Scientist: The surface this minibinder covers is a stretch of helices, strands and loops on an N-acetyltransferase domain-containing protein.

The target sequence is: MSVFVKGKVIHTKRLVMRKPNIEDVDQFYNILKKEAVGQWLAKSRGMSIDETKDYMSQLILHWEQYDFGVWLLFKNETGQLLGHCGLRKVNETGETEIMYLLDPEYWRNGYASEAAEASIQYATETMNLKRIIARVKVANENSKKLLRKLGFTYTQDVDHSGRLLSYFELNTSSDGL

The starting binder is: DDDDEEDKELMKKMRKVLELYLNKFGDNINRKAFEEFEEYEKKGLAKEFLKKLEKIFDELYLQ

Modelled complex:
């Protein structure tokens, strides 16, 4: 079925995407603590419970500040949390970036693509954004493949506080990408 | 001015979020985080606190 938006909730074929809530912190931690997830996080390890609380607070405050943000992803059939996906403002540049991370249990099933496509549609149709960026670790080839599938184009590698990131962009106003 | 009022409003929202965490978890780590927030709030340093939070995000997330 098509993507369906009601308020700040997005319904996809298999997902309910909703704003993070502090009640979600334990379920979120169970994903973010995993080593397979942690290798792609900034510290190259899973998050502690305190780091998860800090991270969740940032996601919640972003919604409060900008009225858009990152959704938690729940499987329609079971209500189980799969990860998160959405949009974040990069304050230094004013750009909006897409970000996503799923529980390894749900990798290779098209969930990240499904959530990212819904997030991009929300950005174009609800937010009227003309451009979205993404920043990924240069070694994260699976994320780069997903971004190219979504129509993002590589622009450059940039050193961000000692971490080398690949920048990608998507121009949403001209669907030709 | 207008930026100051926006910063104050965001700090009120942040206070609400931090208070909810204290009520739910009630541990010493959350209390220390809340006390740090209050020092920035008392000093009128909302922009500095927000920059600190953004740095924390960068240090925890990147894919």

Colleague: Both the complexes and the binding outcomes are computed predictions, not measurements.

Scientist: What does V17→L do in the binder's first helix?

Colleague: The starting binder has no reliable placement, so V17's contacts are unknown. The substitution is predicted to be tolerated. Leucine rests against target S57 and I60 without evident benefit, and valine stays.

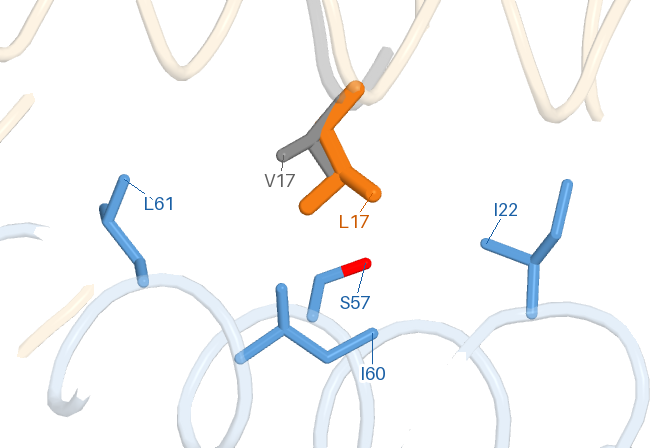
V17→L near target S57 and I60, with the old side chain gray, the new one orange and target residues blue. In every panel, a dashed line is a polar contact in that particular model; a bond that most other predictions lack is treated as absent in the text.

Scientist: And Q63→R, at the binder's tail?

Colleague: Q63's partners are equally uncertain. Predicted binding is about the same. Arginine only grazes target W40, L41, K137 and L165, perhaps too lightly to matter, and is not kept.

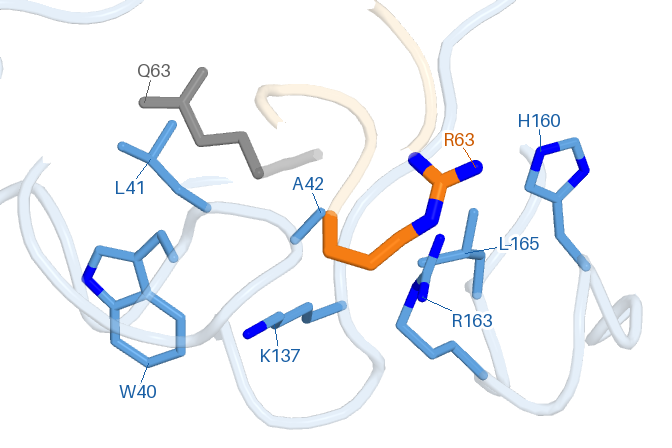
Q63→R with target W40, L41, K137 and L165.

Scientist: What about F25→Q/N30→Q/F57→L/Q63→Y?

Colleague: These span all three helices and the tail, again without known contacts. Predicted binding is weaker, so the design is dropped. It cannot be placed reliably either, leaving the cause unclear.

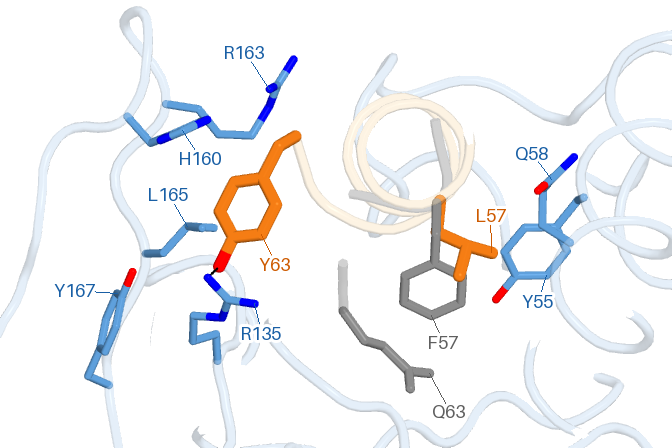
Q63→Y/F57→L near target Y55, Q58 and H160, with the old binder laid onto the new pose.

Scientist: How does A33→R fare in the second helix?

Colleague: Alanine's surroundings are unresolved. The substitution is predicted to be advantageous, giving the best design so far. The binder now has a defined position, with R33 forming a salt bridge to target D54. A long, positive side chain plausibly supplies an anchor that alanine cannot.

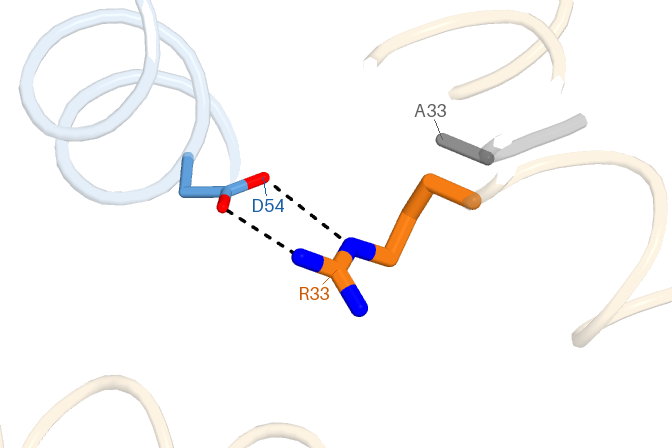
A33→R with target D54.

Scientist: From there, what does I29→V do?

Colleague: I29, also in the second helix, lies against target D50. The modelled interface holds steady. Valine retains that contact, suggesting the extra carbon is dispensable, and binder D58 gains a backbone hydrogen bond to target R163. Isoleucine stays.

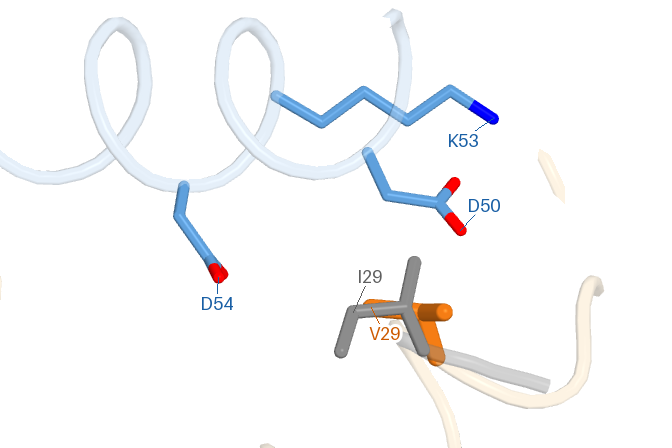
I29→V beside target D50, K53 and D54.

Scientist: And K16→R/F25→D/R33→Q/E54→K?

Colleague: Binder K16 brushes target E64, F25 sits against target V25 and K53, R33 pairs with target D54, and E54 hydrogen-bonds to target N91. Predicted binding is far weaker, and the design is discarded. It has no dependable placement. Losing the salt bridge and putting charge against nonpolar V25 could both contribute.

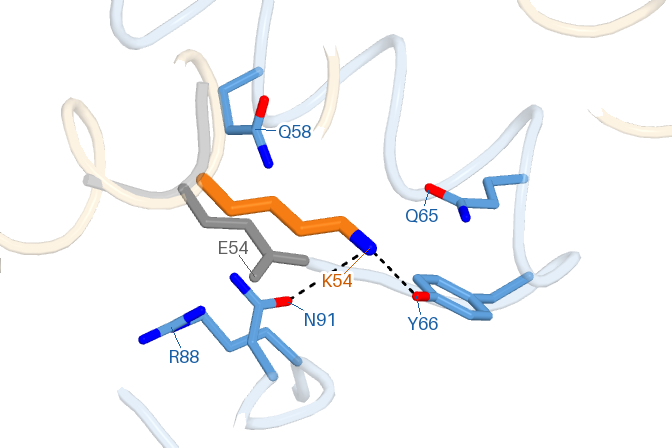
E54→K near target Q58, R88 and N91.

Scientist: What happens with Q63→M?

Colleague: In the best design so far, Q63 and target K137 share a hydrogen bond between backbones. The substitution is predicted to be tolerated. Methionine meets target H160 and L165, and its backbone bonds to R163, but binder E54 loses its hydrogen bond to target N91. Gains and losses may cancel, and glutamine remains.

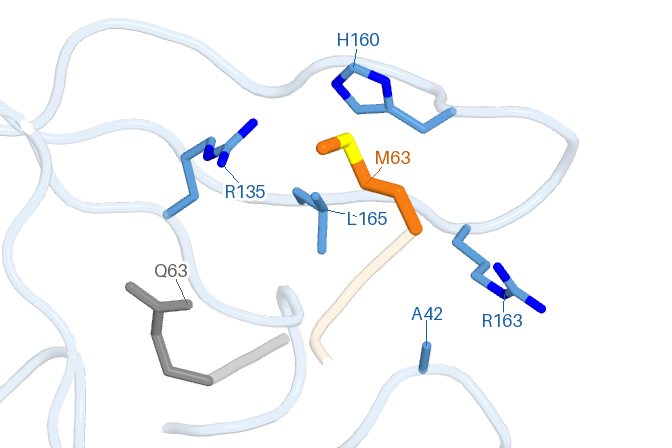
Q63→M near target H160, R163 and L165, with the old binder laid onto the new pose.

Scientist: How about L53→V in the third helix?

Colleague: L53 leans on target Q58. Predicted binding hardly moves. Valine touches target Q58 and L61, while binder K13 loses a hydrogen bond to target E64's backbone. Either aliphatic side chain seems adequate, and leucine is retained.

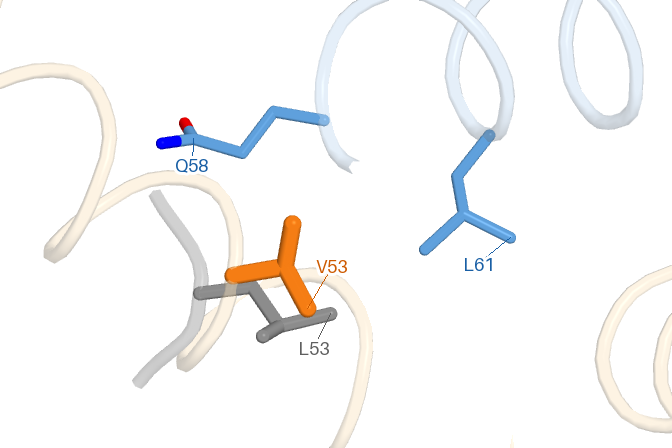
L53→V with target Q58 and L61.

Scientist: What does V17→M/Y21→Q/D27→Y/R33→Y do?

Colleague: V17 contacts target I60 and L61, while Y21 nestles among target I22, K53, M56, S57 and I60. Loop residue D27 pairs with target K53, though near negative D50, and R33 pairs with target D54. The modelled interface deteriorates sharply, so none is kept. The binder's position becomes uncertain, possibly because an aromatic ring and those charge pairs disappear together.

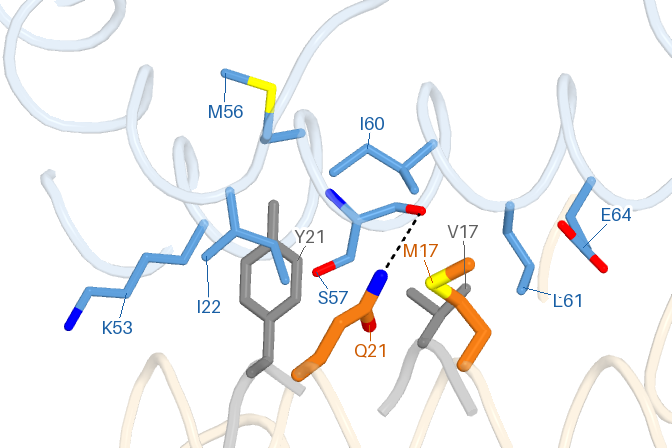
Y21→Q/V17→M among target I22, M56, I60 and L61.

Scientist: And Y21→F?

Colleague: Besides filling that patch from the first helix, tyrosine hydrogen-bonds to target S57's backbone. This design is expected to be a much stronger binder and becomes the best design so far. Phenylalanine keeps the same neighbours without the hydrogen bond, and binder K16 gains a salt bridge to target E64. The largely nonpolar site probably suits a plain ring, since burying a hydroxyl can cost more than its hydrogen bond repays.

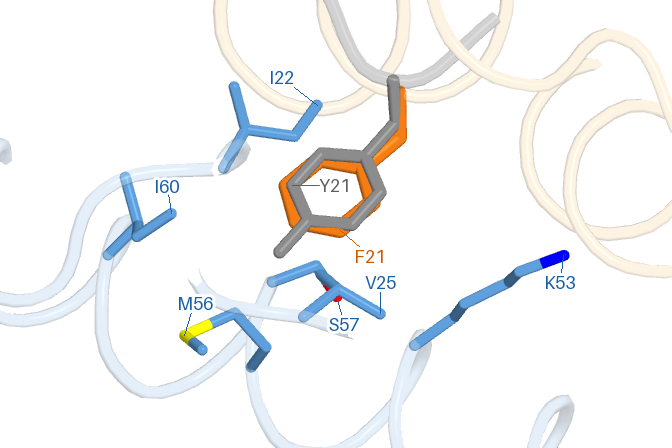
Y21→F among target I22, V25, K53, M56, S57 and I60.

Scientist: What about M14→L/K16→Y/V17→L/L53→S?

Colleague: M14 touches target L61, K16 pairs with target E64, V17 meets target S57, I60 and L61, and L53 rests on target Q58. The combination is predicted to be severely damaging and is set aside. Both leucines preserve their contacts, but Y16 finds no lasting partner and S53 keeps only a backbone hydrogen bond to Q58. The lost charge pair and packing are plausible causes, though neither is isolated.

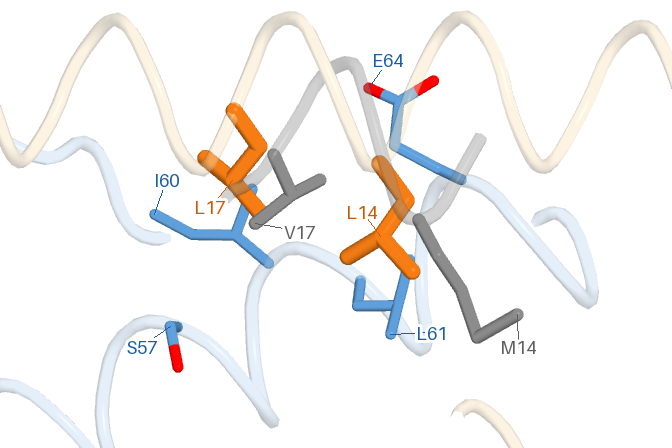
V17→L/M14→L beside target S57, I60, L61 and E64.

Scientist: How does I29→N/N30→V/R33→K/L50→Q fare?

Colleague: I29 contacts target D50, N30 skims target K53, and R33 pairs with target D54. L50, in the third helix, scarcely reaches target L61, Q65, Y66 and N91. The modelled interface improves, making this the best design so far. N29, V30 and K33 preserve their predecessors' contacts, while Q50 hydrogen-bonds to target Q65. That polar match may help, but the credit belongs to the whole set.

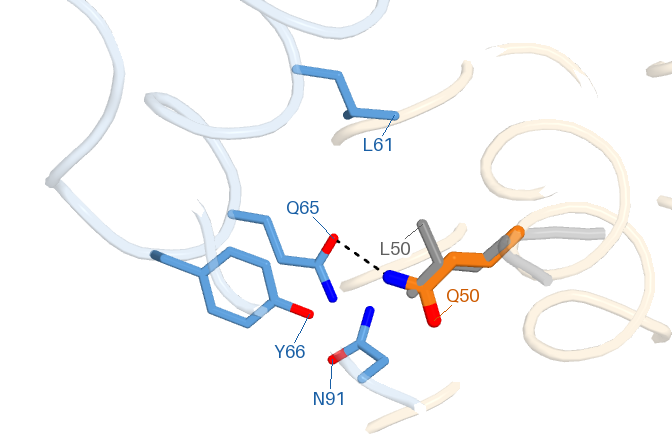
L50→Q near target L61, Q65, Y66 and N91.

Scientist: And I56→L in the third helix?

Colleague: I56 only brushes target D54. Predicted binding is essentially unchanged. Leucine grazes target Q58 instead, so the position seems peripheral, and isoleucine stays.

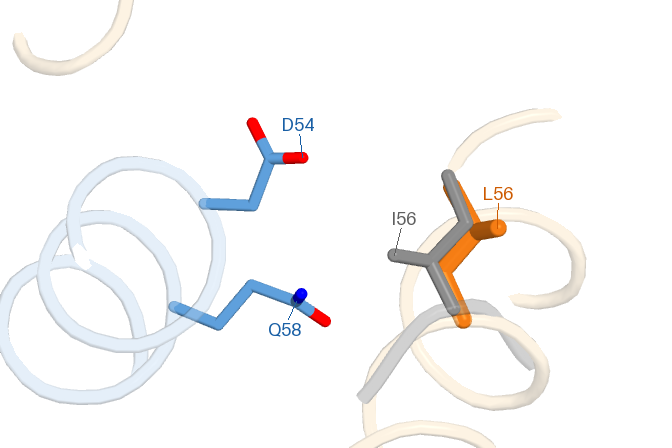
I56→L with target D54 and Q58.

Scientist: What does K13→I do in the first helix?

Colleague: K13 lies along target E64 and Q65. Isoleucine is predicted to be tolerated. It also reaches target L61, but binder F21 loses contact with target V25 amid other shifts, perhaps offsetting the gain. Lysine is retained.

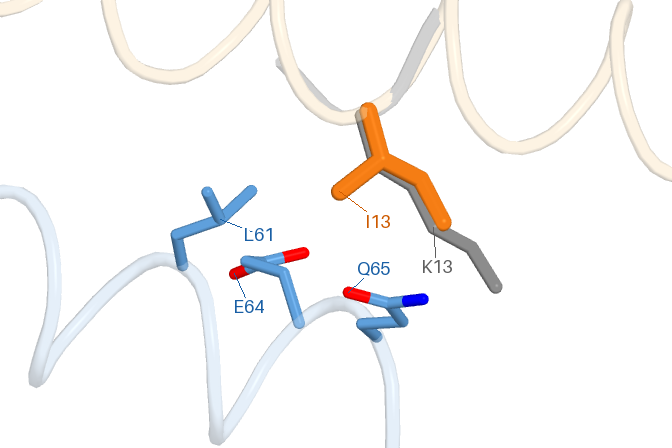
K13→I beside target L61, E64 and Q65.

Scientist: How about L10→D, a turn earlier?

Colleague: L10 rests against target Q65. The modelled interface is about as good as before. Aspartate hardly reaches Q65, suggesting that contact contributes little. Leucine remains.

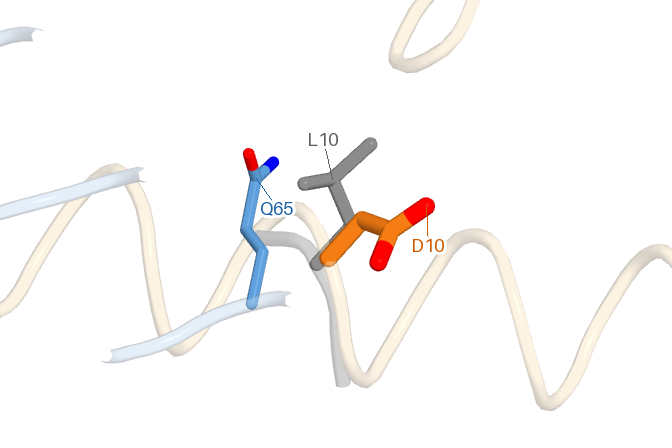
L10→D with target Q65.

Scientist: And F25→R?

Colleague: F25, ending the first helix, covers target I22, V25 and K53. This design is expected to be a weaker binder, so phenylalanine stays. Arginine keeps those neighbours, adding a salt bridge to target D26 and a backbone hydrogen bond to K53. However, its charge sits near positive K53, and binder F21 loses contact with V25. Repulsion and poorer nonpolar packing may outweigh the new bonds.

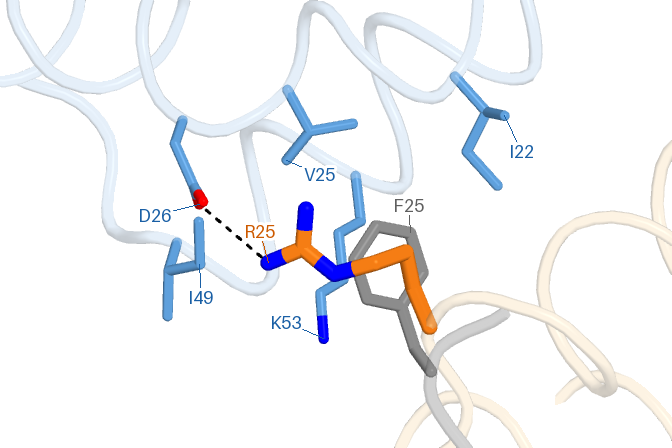
F25→R among target I22, V25, D26 and K53.

Scientist: Which design is best overall?

Colleague: The one carrying Y21→F/I29→N/N30→V/A33→K/L50→Q. Its interface is modelled with confidence, and predicted binding is far stronger than at the start.

Its sequence is: DDDDEEDKELMKKMRKVLELFLNKFGDNNVRKKFEEFEEYEKKGLAKEFQKKLEKIFDELYLQ

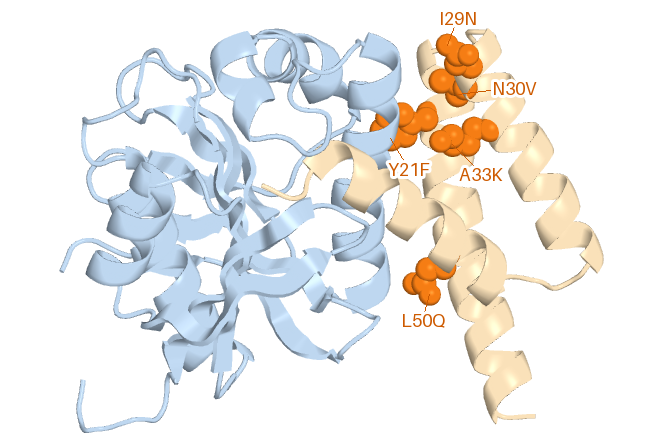
The final complex, with the target pale blue, the binder pale orange and side chains differing from the start as orange spheres.

Scientist: What does this target want from a binder?

Colleague: The predictions favor a nonpolar face on the first helix: phenylalanines at 21 and 25 over the target patch around I22 and V25, with M14 and V17 against target L61. Around that face they favor complementary charges, especially arginine or lysine at 33 for target D54, alongside binder K16 for target E64 and binder D27 for target K53.

On the third helix, polar Q50 and E54 hydrogen-bond to target Q65 and N91, while aromatic F57 and Y61 cover target Y55 and M99, though their separate contributions are untested. Binder positions 10, 13, 56 and 63 appear more permissive. The predictions argue against a hydroxyl on the ring at 21, charge at 25, and combinations that strip away salt bridges and nonpolar packing together.